# Mutating a nanobody against a bacterial protein domain

A surface that mixes aromatic rings with many carboxylates poses a chemical problem: a binder has to cover the rings without stripping water from charges that it cannot pair. The site studied here was such a surface, on a bacterial large polyvalent protein associated domain-containing protein, and the binder was a nanobody. All structures and effects below are unverified predictions from a model, not measurements.

Target sequence: MENNIVLSIRTKRRPDEVWYCREFWTGDSRDGLFLNGDGYHYFEMLGDGVVQKAFEYYENDEGEEKVTPTPELIGINWFEFFGFEDEELLENVLEHEFSYVEQLVKKS

Starting nanobody: QVQLQESGGGLVQAGGSLRLSCAASGNTRSVNVLGWYRQAPGKEREFVAAINRDGLTIYADSVKGRFTISRDNAKNTVYLQMNSLKPEDTAVYYCASWRHTYWGQGTQVTVSS

Folding the sequences together gives this model.
Amino acid sequence: MENNIVLSIRTKRRPDEVWYCREFWTGDSRDGLFLNGDGYHYFEMLGDGVVQKAFEYYENDEGEEKVTPTPELIGINWFEFFGFEDEELLENVLEHEFSYVEQLVKKS
Amino acid sequence: QVQLQESGGGLVQAGGSLRLSCAASGNTRSVNVLGWYRQAPGKEREFVAAINRDGLTIYADSVKGRFTISRDNAKNTVYLQMNSLKPEDTAVYYCASWRHTYWGQGTQVTVSS
């Protein structure tokens, strides 16, 4: 409770607010089919930084897209685990961008 | 730059235990999160466990309750205690840093039935 309020002030959001962000992600896809692509790790978070959903996003030079869920991060407070100094790596995204990425998970 | 070296792999019977080590060297003060991934033949690499500098841990569901990740910051070493091993745990286990994509060479774990 108190920790959520302190973290919300740090993030400048209400504790129960839902927001969407991403960070640049340069790794290969886990199946090895999307190599050397520019990618992002997408998050849905509460205002205090607790991760609600997380997806690795990859795109190759031909415009093919791959999305892989990262369920191990669900329930983790991103700022406590990765540190507040890494906040600058997070880029806000619009809900419809996040929803597009989430929909790609269901396309197999 | 950071170098990661795994050790502790081997052959073990199902139900047995192994302890993997990952020794970090180089500019290790800049590395917060270290973790373990594994890759079995013909399968994609999968997340196993990670630990940050403060000792907070996360685990893949498939290993919760059986594996324990720990860290000795004084030795710049991360450990993976693997108990109740199953044949499906057979894989090459890699130590890795989060985001910086430093990877060790891998250590083979083989669990016989």

Residues are numbered sequentially along each chain, without an antibody numbering scheme, and mutations always refer to the binder. At the start, the binder's Val33 (CDR1) and Asn52, Leu56 and Ile58 (CDR2) gathered around the target's Phe81. In CDR3, Trp98 lay against the target's Trp25, Leu73 and Phe82, while Arg99 paired with its Glu23 and Asp86. Framework residues Glu44 and Arg45 met the target loop around Arg30. Each variant was built on the running best and compared with it.

1. Ala50Leu/Asn52Trp was predicted to be very harmful. In CDR2, Ala50 had only grazed the target's Phe81, while Asn52 had rested on that residue and hydrogen-bonded to its backbone. The variant could not be placed reliably on the target. Two larger side chains may have crowded this spot, but their effects could not be separated.

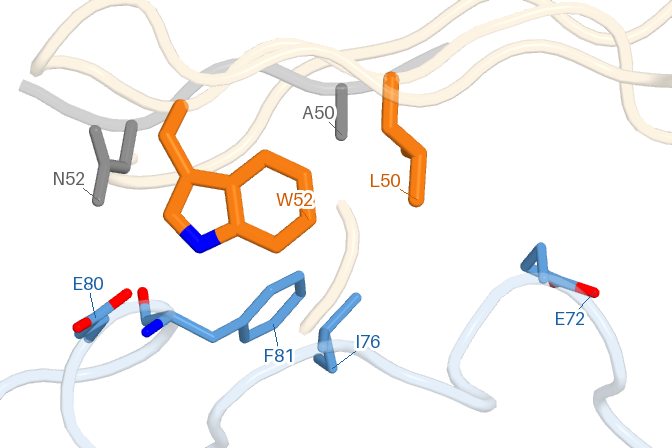
Asn52Trp/Ala50Leu near the target's Glu80 and Phe81, with old side chains gray, new ones orange and target residues blue, as in all close-ups. The close-ups each come from a single predicted structure, whose polar contacts are dashed; the text follows the consensus of the predictions, so the two can differ.

2. Asn32Lys/Trp98Phe raised predicted affinity. In CDR1, Lys32 traded a hydrogen bond to the backbone of the target's Phe82 for salt bridges with its Glu85 and Asp86. The smaller Phe98 kept the hydrophobic partners of the tryptophan, and the binder's Arg45 and His100 gained hydrogen bonds to the target's loop backbone. Either mutation could have supplied the benefit, and both entered the running best.

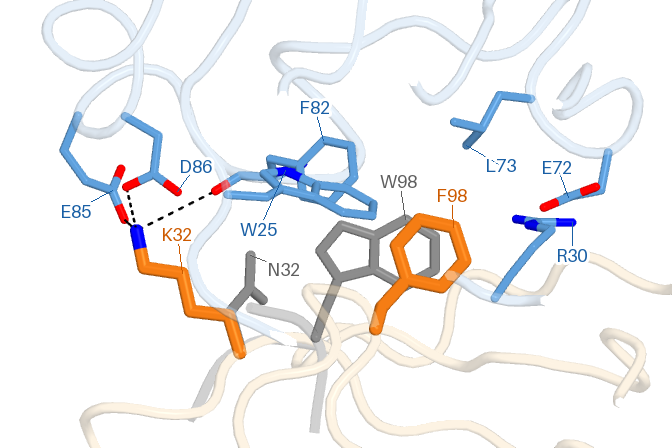
Trp98Phe/Asn32Lys with the target's Trp25, Leu73, Phe82, Glu85 and Asp86.

3. With Asn52Thr/Thr101Ser, predicted affinity fell. Thr52 still touched the target's Phe81 but lacked the hydrogen bond to its backbone. Ser101 in CDR3 gained contacts with the target's Trp25 and Asp28, yet the binder shifted and its Arg45 lost a hydrogen bond to the target's Arg30 backbone. The new contacts apparently did not repay those losses.

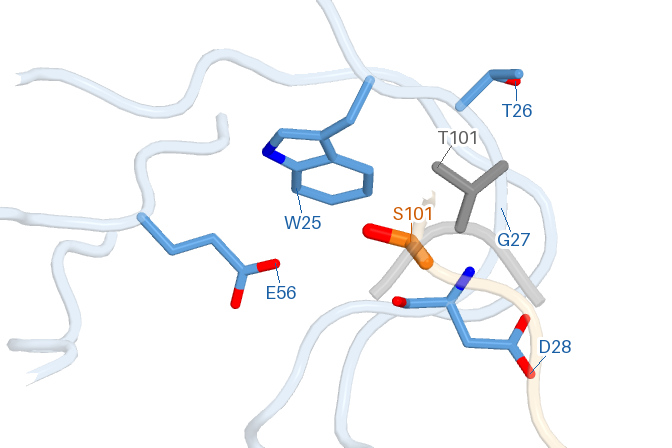
Thr101Ser near the target's Trp25 and Asp28, with the old binder laid onto the new pose.

4. Asn52Phe/His100Trp was predicted to be severely harmful, and no dependable binding arrangement emerged. His100 in CDR3 had lain against the target's Trp25 and Arg30 and hydrogen-bonded to its Asp28 backbone. Both mutations added bulk, and phenylalanine could not reproduce the side-chain hydrogen bonding of Asn52.

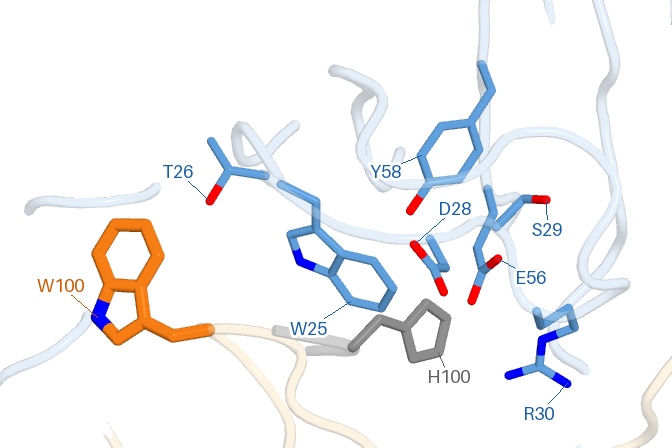
His100Trp near the target's Trp25, Asp28 and Arg30, with the variant laid onto the earlier design's pose.

5. Predicted affinity dropped sharply with Asn52Ile/Arg99Tyr. Again the complex could not be modelled with confidence. Isoleucine removed the amide that had bonded to the target's Phe81, and tyrosine removed the positive charge between its Glu23 and Asp86. Either loss might have sufficed.

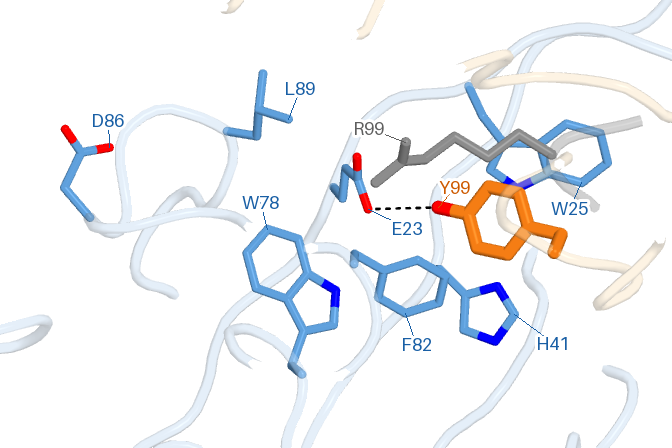
Arg99Tyr among the target's Glu23, Trp25, Phe82 and Asp86.

6. Arg99His/His100Lys was predicted to be harmful. His99 hydrogen-bonded to the target's Glu23 and touched its Trp78, Phe82 and Leu89, but this shorter, mostly neutral residue formed no salt bridges. Lys100 gave up the histidine's contacts and merely brushed the target's Thr26, so a positive charge alone did not secure this position.

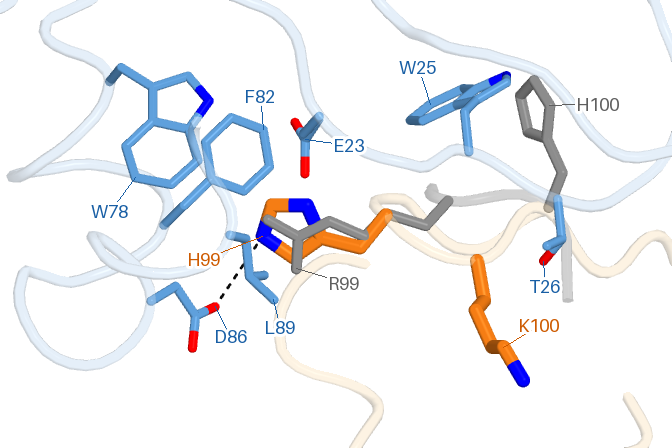
Arg99His/His100Lys near the target's Glu23, Thr26, Trp78 and Phe82.

7. Leu56Val/Phe98Pro lowered predicted affinity. The shorter Val56 kept the target's Phe81 but no longer reached its Glu80, and Pro98 largely withdrew from its Trp25, Leu73 and Phe82. The binder's Arg45 and His100 also lost hydrogen bonds to the target's loop. Proline restricts the backbone and may have distorted CDR3, although its effect was not isolated.

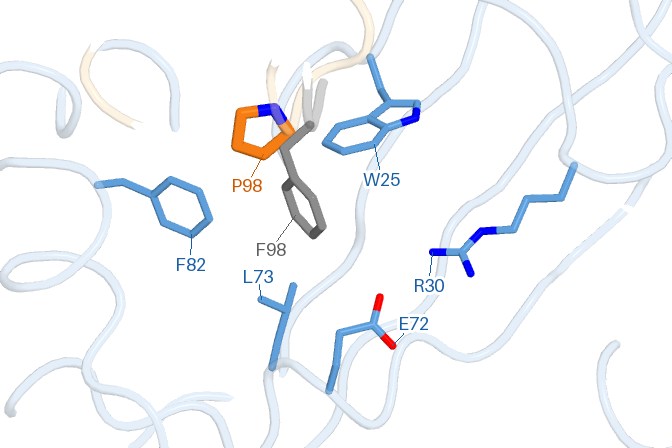
Phe98Pro facing the target's Trp25, Leu73 and Phe82.

8. Lys32Arg/Tyr59Arg was predicted to be harmless, with no gain to carry forward. Arg32 preserved the salt bridges to the target's Glu85 and Asp86, as one cation replacing another often does. Tyr59 in CDR2 had only skimmed the target's Glu72, and Arg59 found no lasting partner.

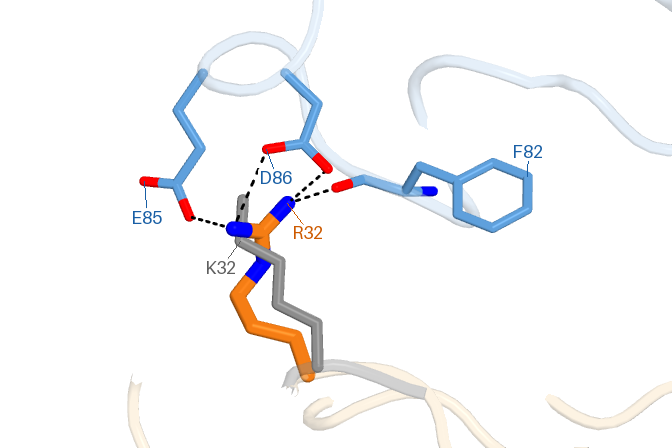
Lys32Arg beside the target's Phe82, Glu85 and Asp86.

9. Lys32Arg/Arg99Met caused a large fall in predicted affinity. Arg32 again paired with the target's Glu85 and Asp86. Met99 kept contact with the target's Phe82 but could not bridge its Glu23 and Asp86. Because Lys32Arg had been tolerated in the preceding variant, the lost charge at position 99 was the likelier cause.

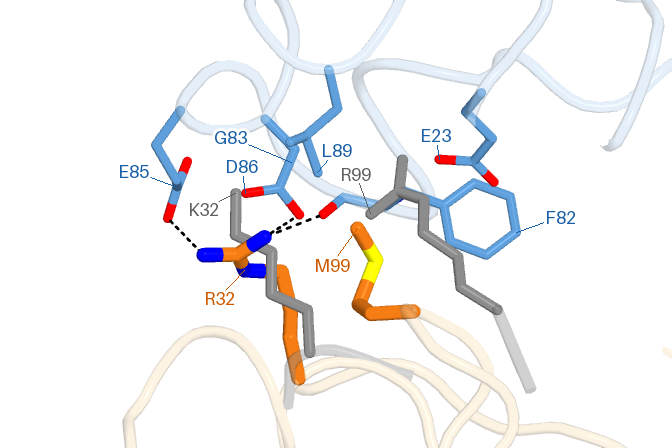
Arg99Met/Lys32Arg near the target's Glu23, Phe82, Glu85 and Asp86, with the old binder laid onto the new pose.

10. Ile58Val/His100Arg was predicted to be helpful. Val58 stayed against the target's Glu72 and Phe81. Arg100 kept the hydrogen bond to the target's Asp28 backbone and added a salt bridge to its Glu56, despite lying near the like charge of its Arg30. The long reach and multiple hydrogen-bond donors of arginine plausibly suited this spot, though Val58 may have contributed. This pair became part of the running best.

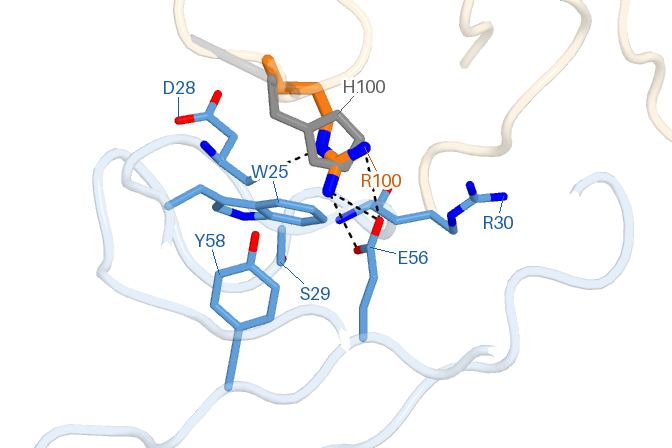
His100Arg with the target's Asp28, Ser29, Arg30 and Glu56.

11. Predicted affinity fell steeply with Lys32Val/Arg100Glu. Val32 exchanged salt bridges for nonpolar contact with the target's Phe82. Glu100 lost the arginine's contacts and hardly touched the target, perhaps repelled by its Asp28 and Glu56. The binder's Arg45 also let go of the target's Asp31.

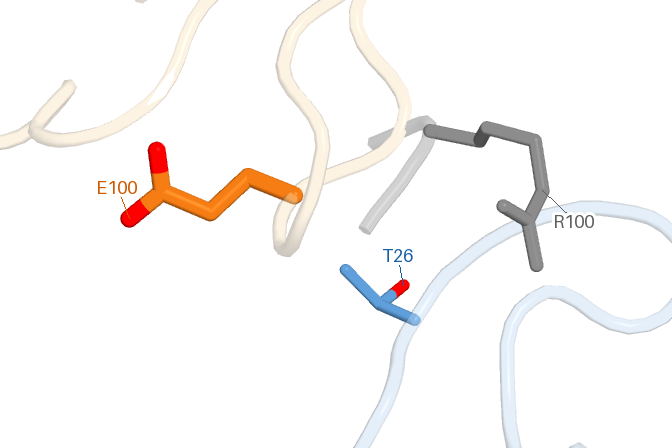
Arg100Glu near the target's Thr26, with the old binder laid onto the new pose.

12. Tyr59Asn/Arg100Glu was predicted to be strongly harmful. Position 59 had little contact to lose, whereas Glu100 again abandoned the target's Asp28 and Glu56, and the binder's Arg45 lost its hold on the target's Ser29 and Asp31. A similar result with a different partner mutation pointed to the charge reversal at position 100.

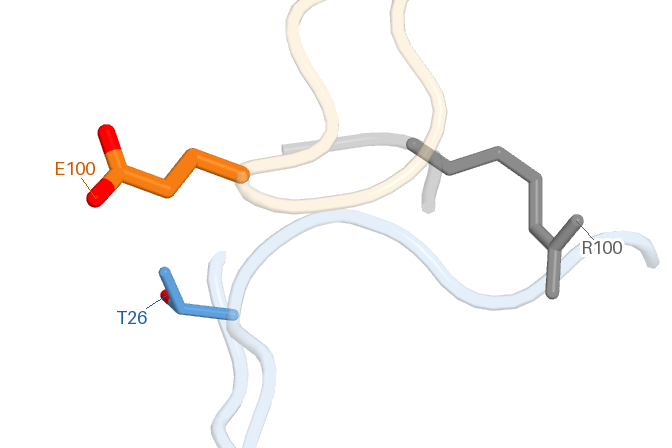
Arg100Glu and the target's Thr26, with the old binder overlaid on the new pose.

13. Asn52Leu/Arg99Asn greatly reduced predicted affinity and left the binder's placement uncertain. Asn52 had been hydrogen-bonding to the backbone of the target's Glu80 and Phe81, which leucine, though similar in size, could not do. Asn99 lacked both the length and the charge to bridge the target's Glu23 and Asp86.

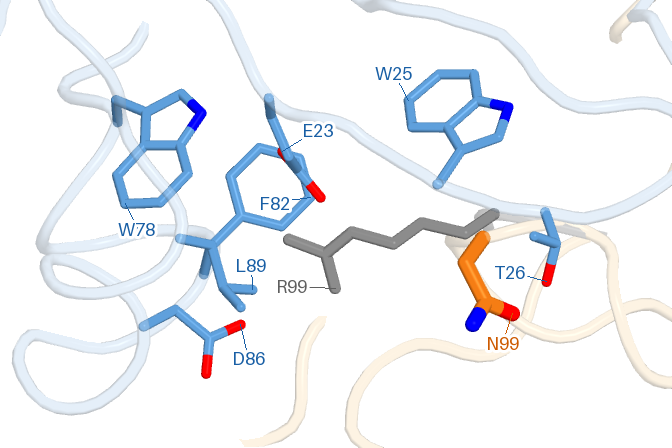
Arg99Asn near the target's Glu23 and Asp86, with the variant laid onto the earlier design's pose.

14. Thr57Phe/Phe98Gly left predicted affinity essentially unchanged and was not kept. Position 57 in CDR2 only grazed the target's Phe81 before and after, while Gly98 gave up the packing against its Leu73 and Phe82. The contacts did not explain this tolerance. It suggested that the ring was dispensable here, and that the harm in variant 7 involved more than its removal.

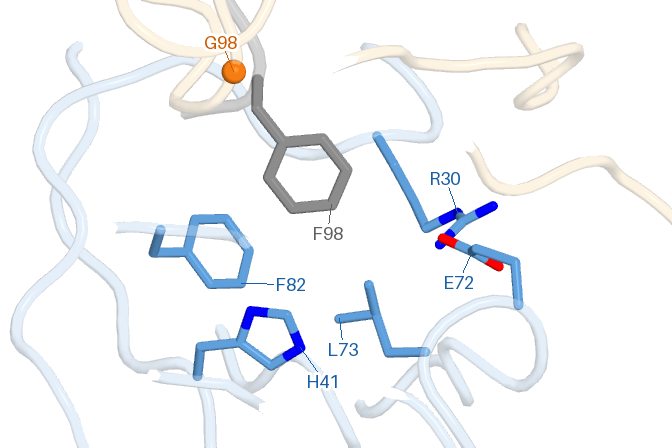
Phe98Gly facing the target's Leu73 and Phe82.

15. Val33Thr/Tyr59Val was predicted to be harmful. Val33 had touched both Phe81 and Phe82 of the target, but Thr33 kept only Phe81, and position 59 remained marginal. Threonine resembles valine in shape, but its hydroxyl was probably a poor neighbor for two nonpolar rings.

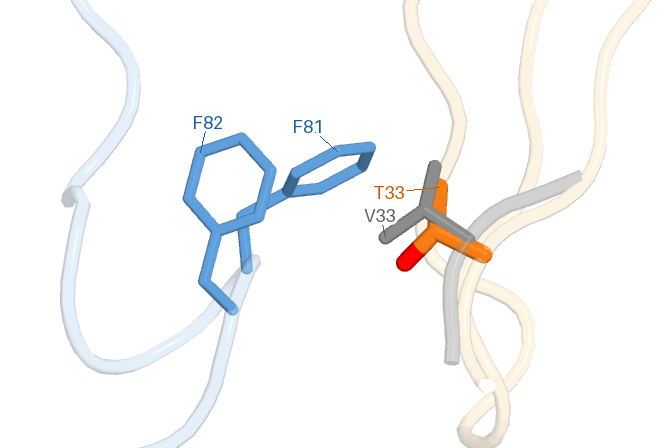
Val33Thr against the target's Phe81 and Phe82.

16. Val58Ile/Thr101Gly brought a large drop in predicted affinity. Local contacts hardly changed: Ile58 still met the target's Glu72 and Phe81, and position 101 still just brushed its Thr26. Farther away, the binder's Arg45 lost its bonds to the target's Asp28, Ser29 and Asp31. Extra bulk at 58 or a looser CDR3 might have disturbed the fit, but the cause remained unclear.

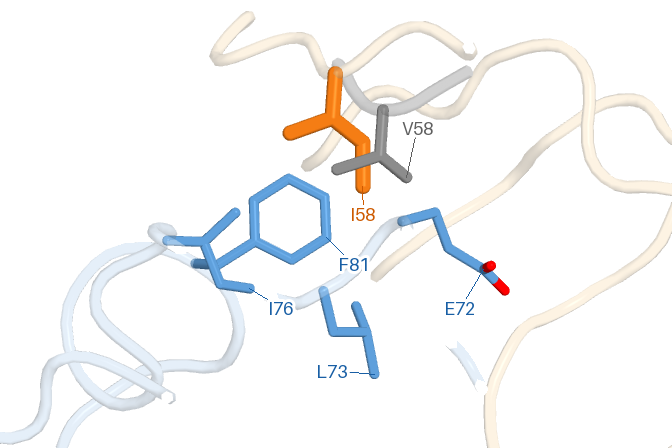
Val58Ile near the target's Glu72, Ile76 and Phe81.

17. Lys32Arg/Leu56Glu was predicted to be harmless but no better, and the running best stood. Arg32 kept a salt bridge to the target's Glu85, lost the one to its Asp86 and hydrogen-bonded to its Phe81 backbone. The binder's new Glu56 still lay against the target's Phe81, though close to the like charge of its Glu80. Gains and losses may have cancelled.

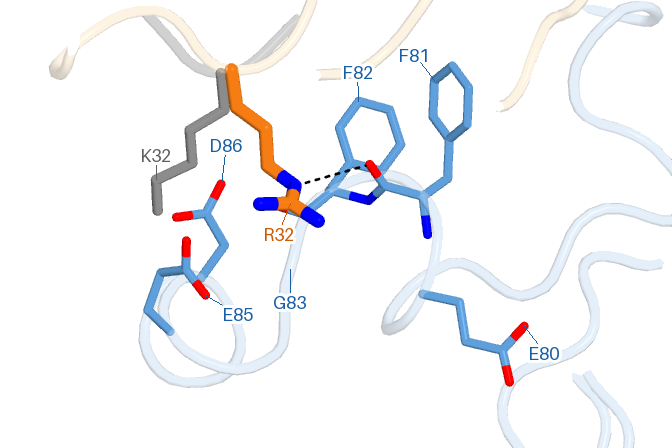
Lys32Arg near the target's Phe81, Phe82, Gly83 and Glu85.

18. Predicted affinity rose with Lys32Gln/Asp54Gln. Gln32 gave up the salt bridges to the target's Glu85 and Asp86, instead hydrogen-bonding to its Phe81 backbone and resting on its Phe82. Position 54 in CDR2 scarcely touched the target's Glu80 in either form, but removing a negative charge near an acidic surface may have eased repulsion. The two mutations were carried forward together, their separate shares unknown.

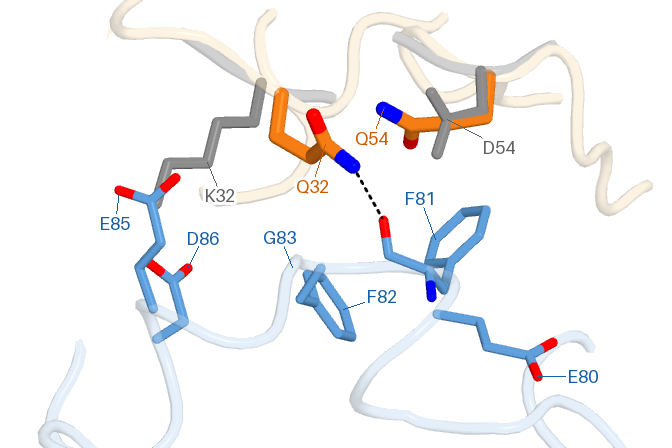
Lys32Gln/Asp54Gln near the target's Glu80, Phe81, Phe82, Glu85 and Asp86.

19. Phe98Glu/Arg100His was predicted to be very harmful. Glu98 put a carboxylate beside the target's Phe82 and lost its Trp25 and Leu73. His100 kept only the target's Trp25, surrendering the arginine's bonds to its Asp28, Glu56 and Tyr58. Since glycine had been tolerated at 98, an ill-placed charge or the loss of Arg100 seemed a better explanation than the missing ring.

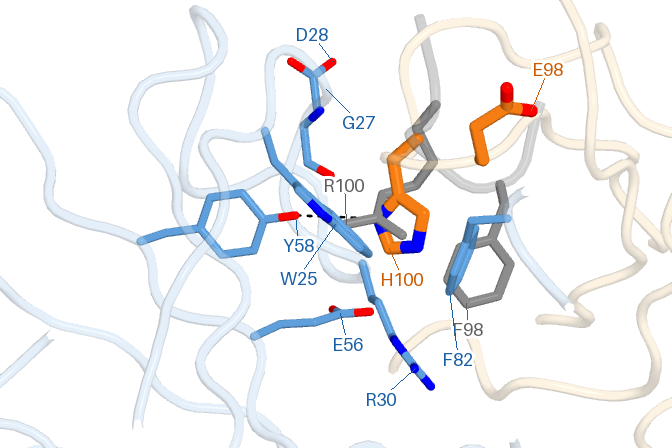
Arg100His/Phe98Glu near the target's Trp25, Asp28, Glu56, Tyr58 and Phe82.

The best design overall was variant 18, which differed from the start by Asn32Gln/Asp54Gln/Ile58Val/Trp98Phe/His100Arg. Its predicted affinity was far higher than that of the starting nanobody, and its interface was modelled with confidence.

Final nanobody: QVQLQESGGGLVQAGGSLRLSCAASGNTRSVQVLGWYRQAPGKEREFVAAINRQGLTVYADSVKGRFTISRDNAKNTVYLQMNSLKPEDTAVYYCASFRRTYWGQGTQVTVSS

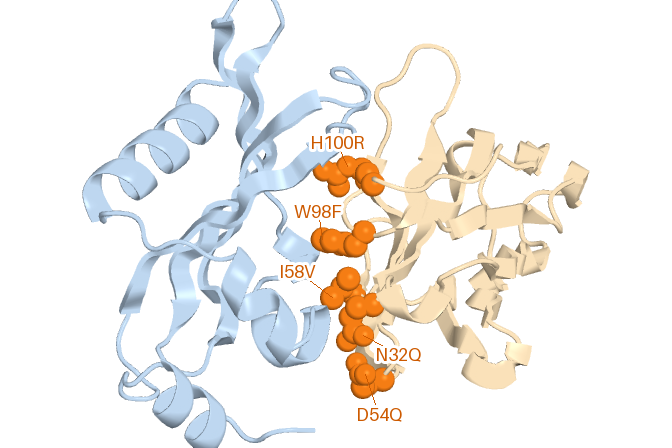
The whole final complex, with the target pale blue, the binder pale orange and the side chains that differ from the start as orange spheres.

Mutations were always tested in pairs, so preferences at single positions remain inferences. The predictions favored two arginines in the binder's CDR3: Arg99 between the target's Glu23 and Asp86, and Arg100 reaching its Asp28 backbone, Glu56 and Tyr58. Framework Arg45 held the target loop from Asp28 to Asp31, and its bonds there often disappeared when predicted affinity fell.

Around the target's Phe81 and Phe82, the predictions favored modest nonpolar side chains on the binder, namely Val33, Leu56 and Val58, together with the amides Asn52 and Gln32 to hydrogen-bond with the backbone. Phe98 covered the target's Trp25, Leu73 and Phe82, although its ring appeared optional. Binder position 32 did not need a charge, a neutral residue at 54 was part of the best design, and positions 57 and 59 offered little contact.

The predictions argued against replacing the binder's Asn52, especially with a large hydrophobic residue, against removing the charge at 99, and against an acid at 100. More tentatively, they disfavored a hydroxyl at 33 and proline or glutamate at 98.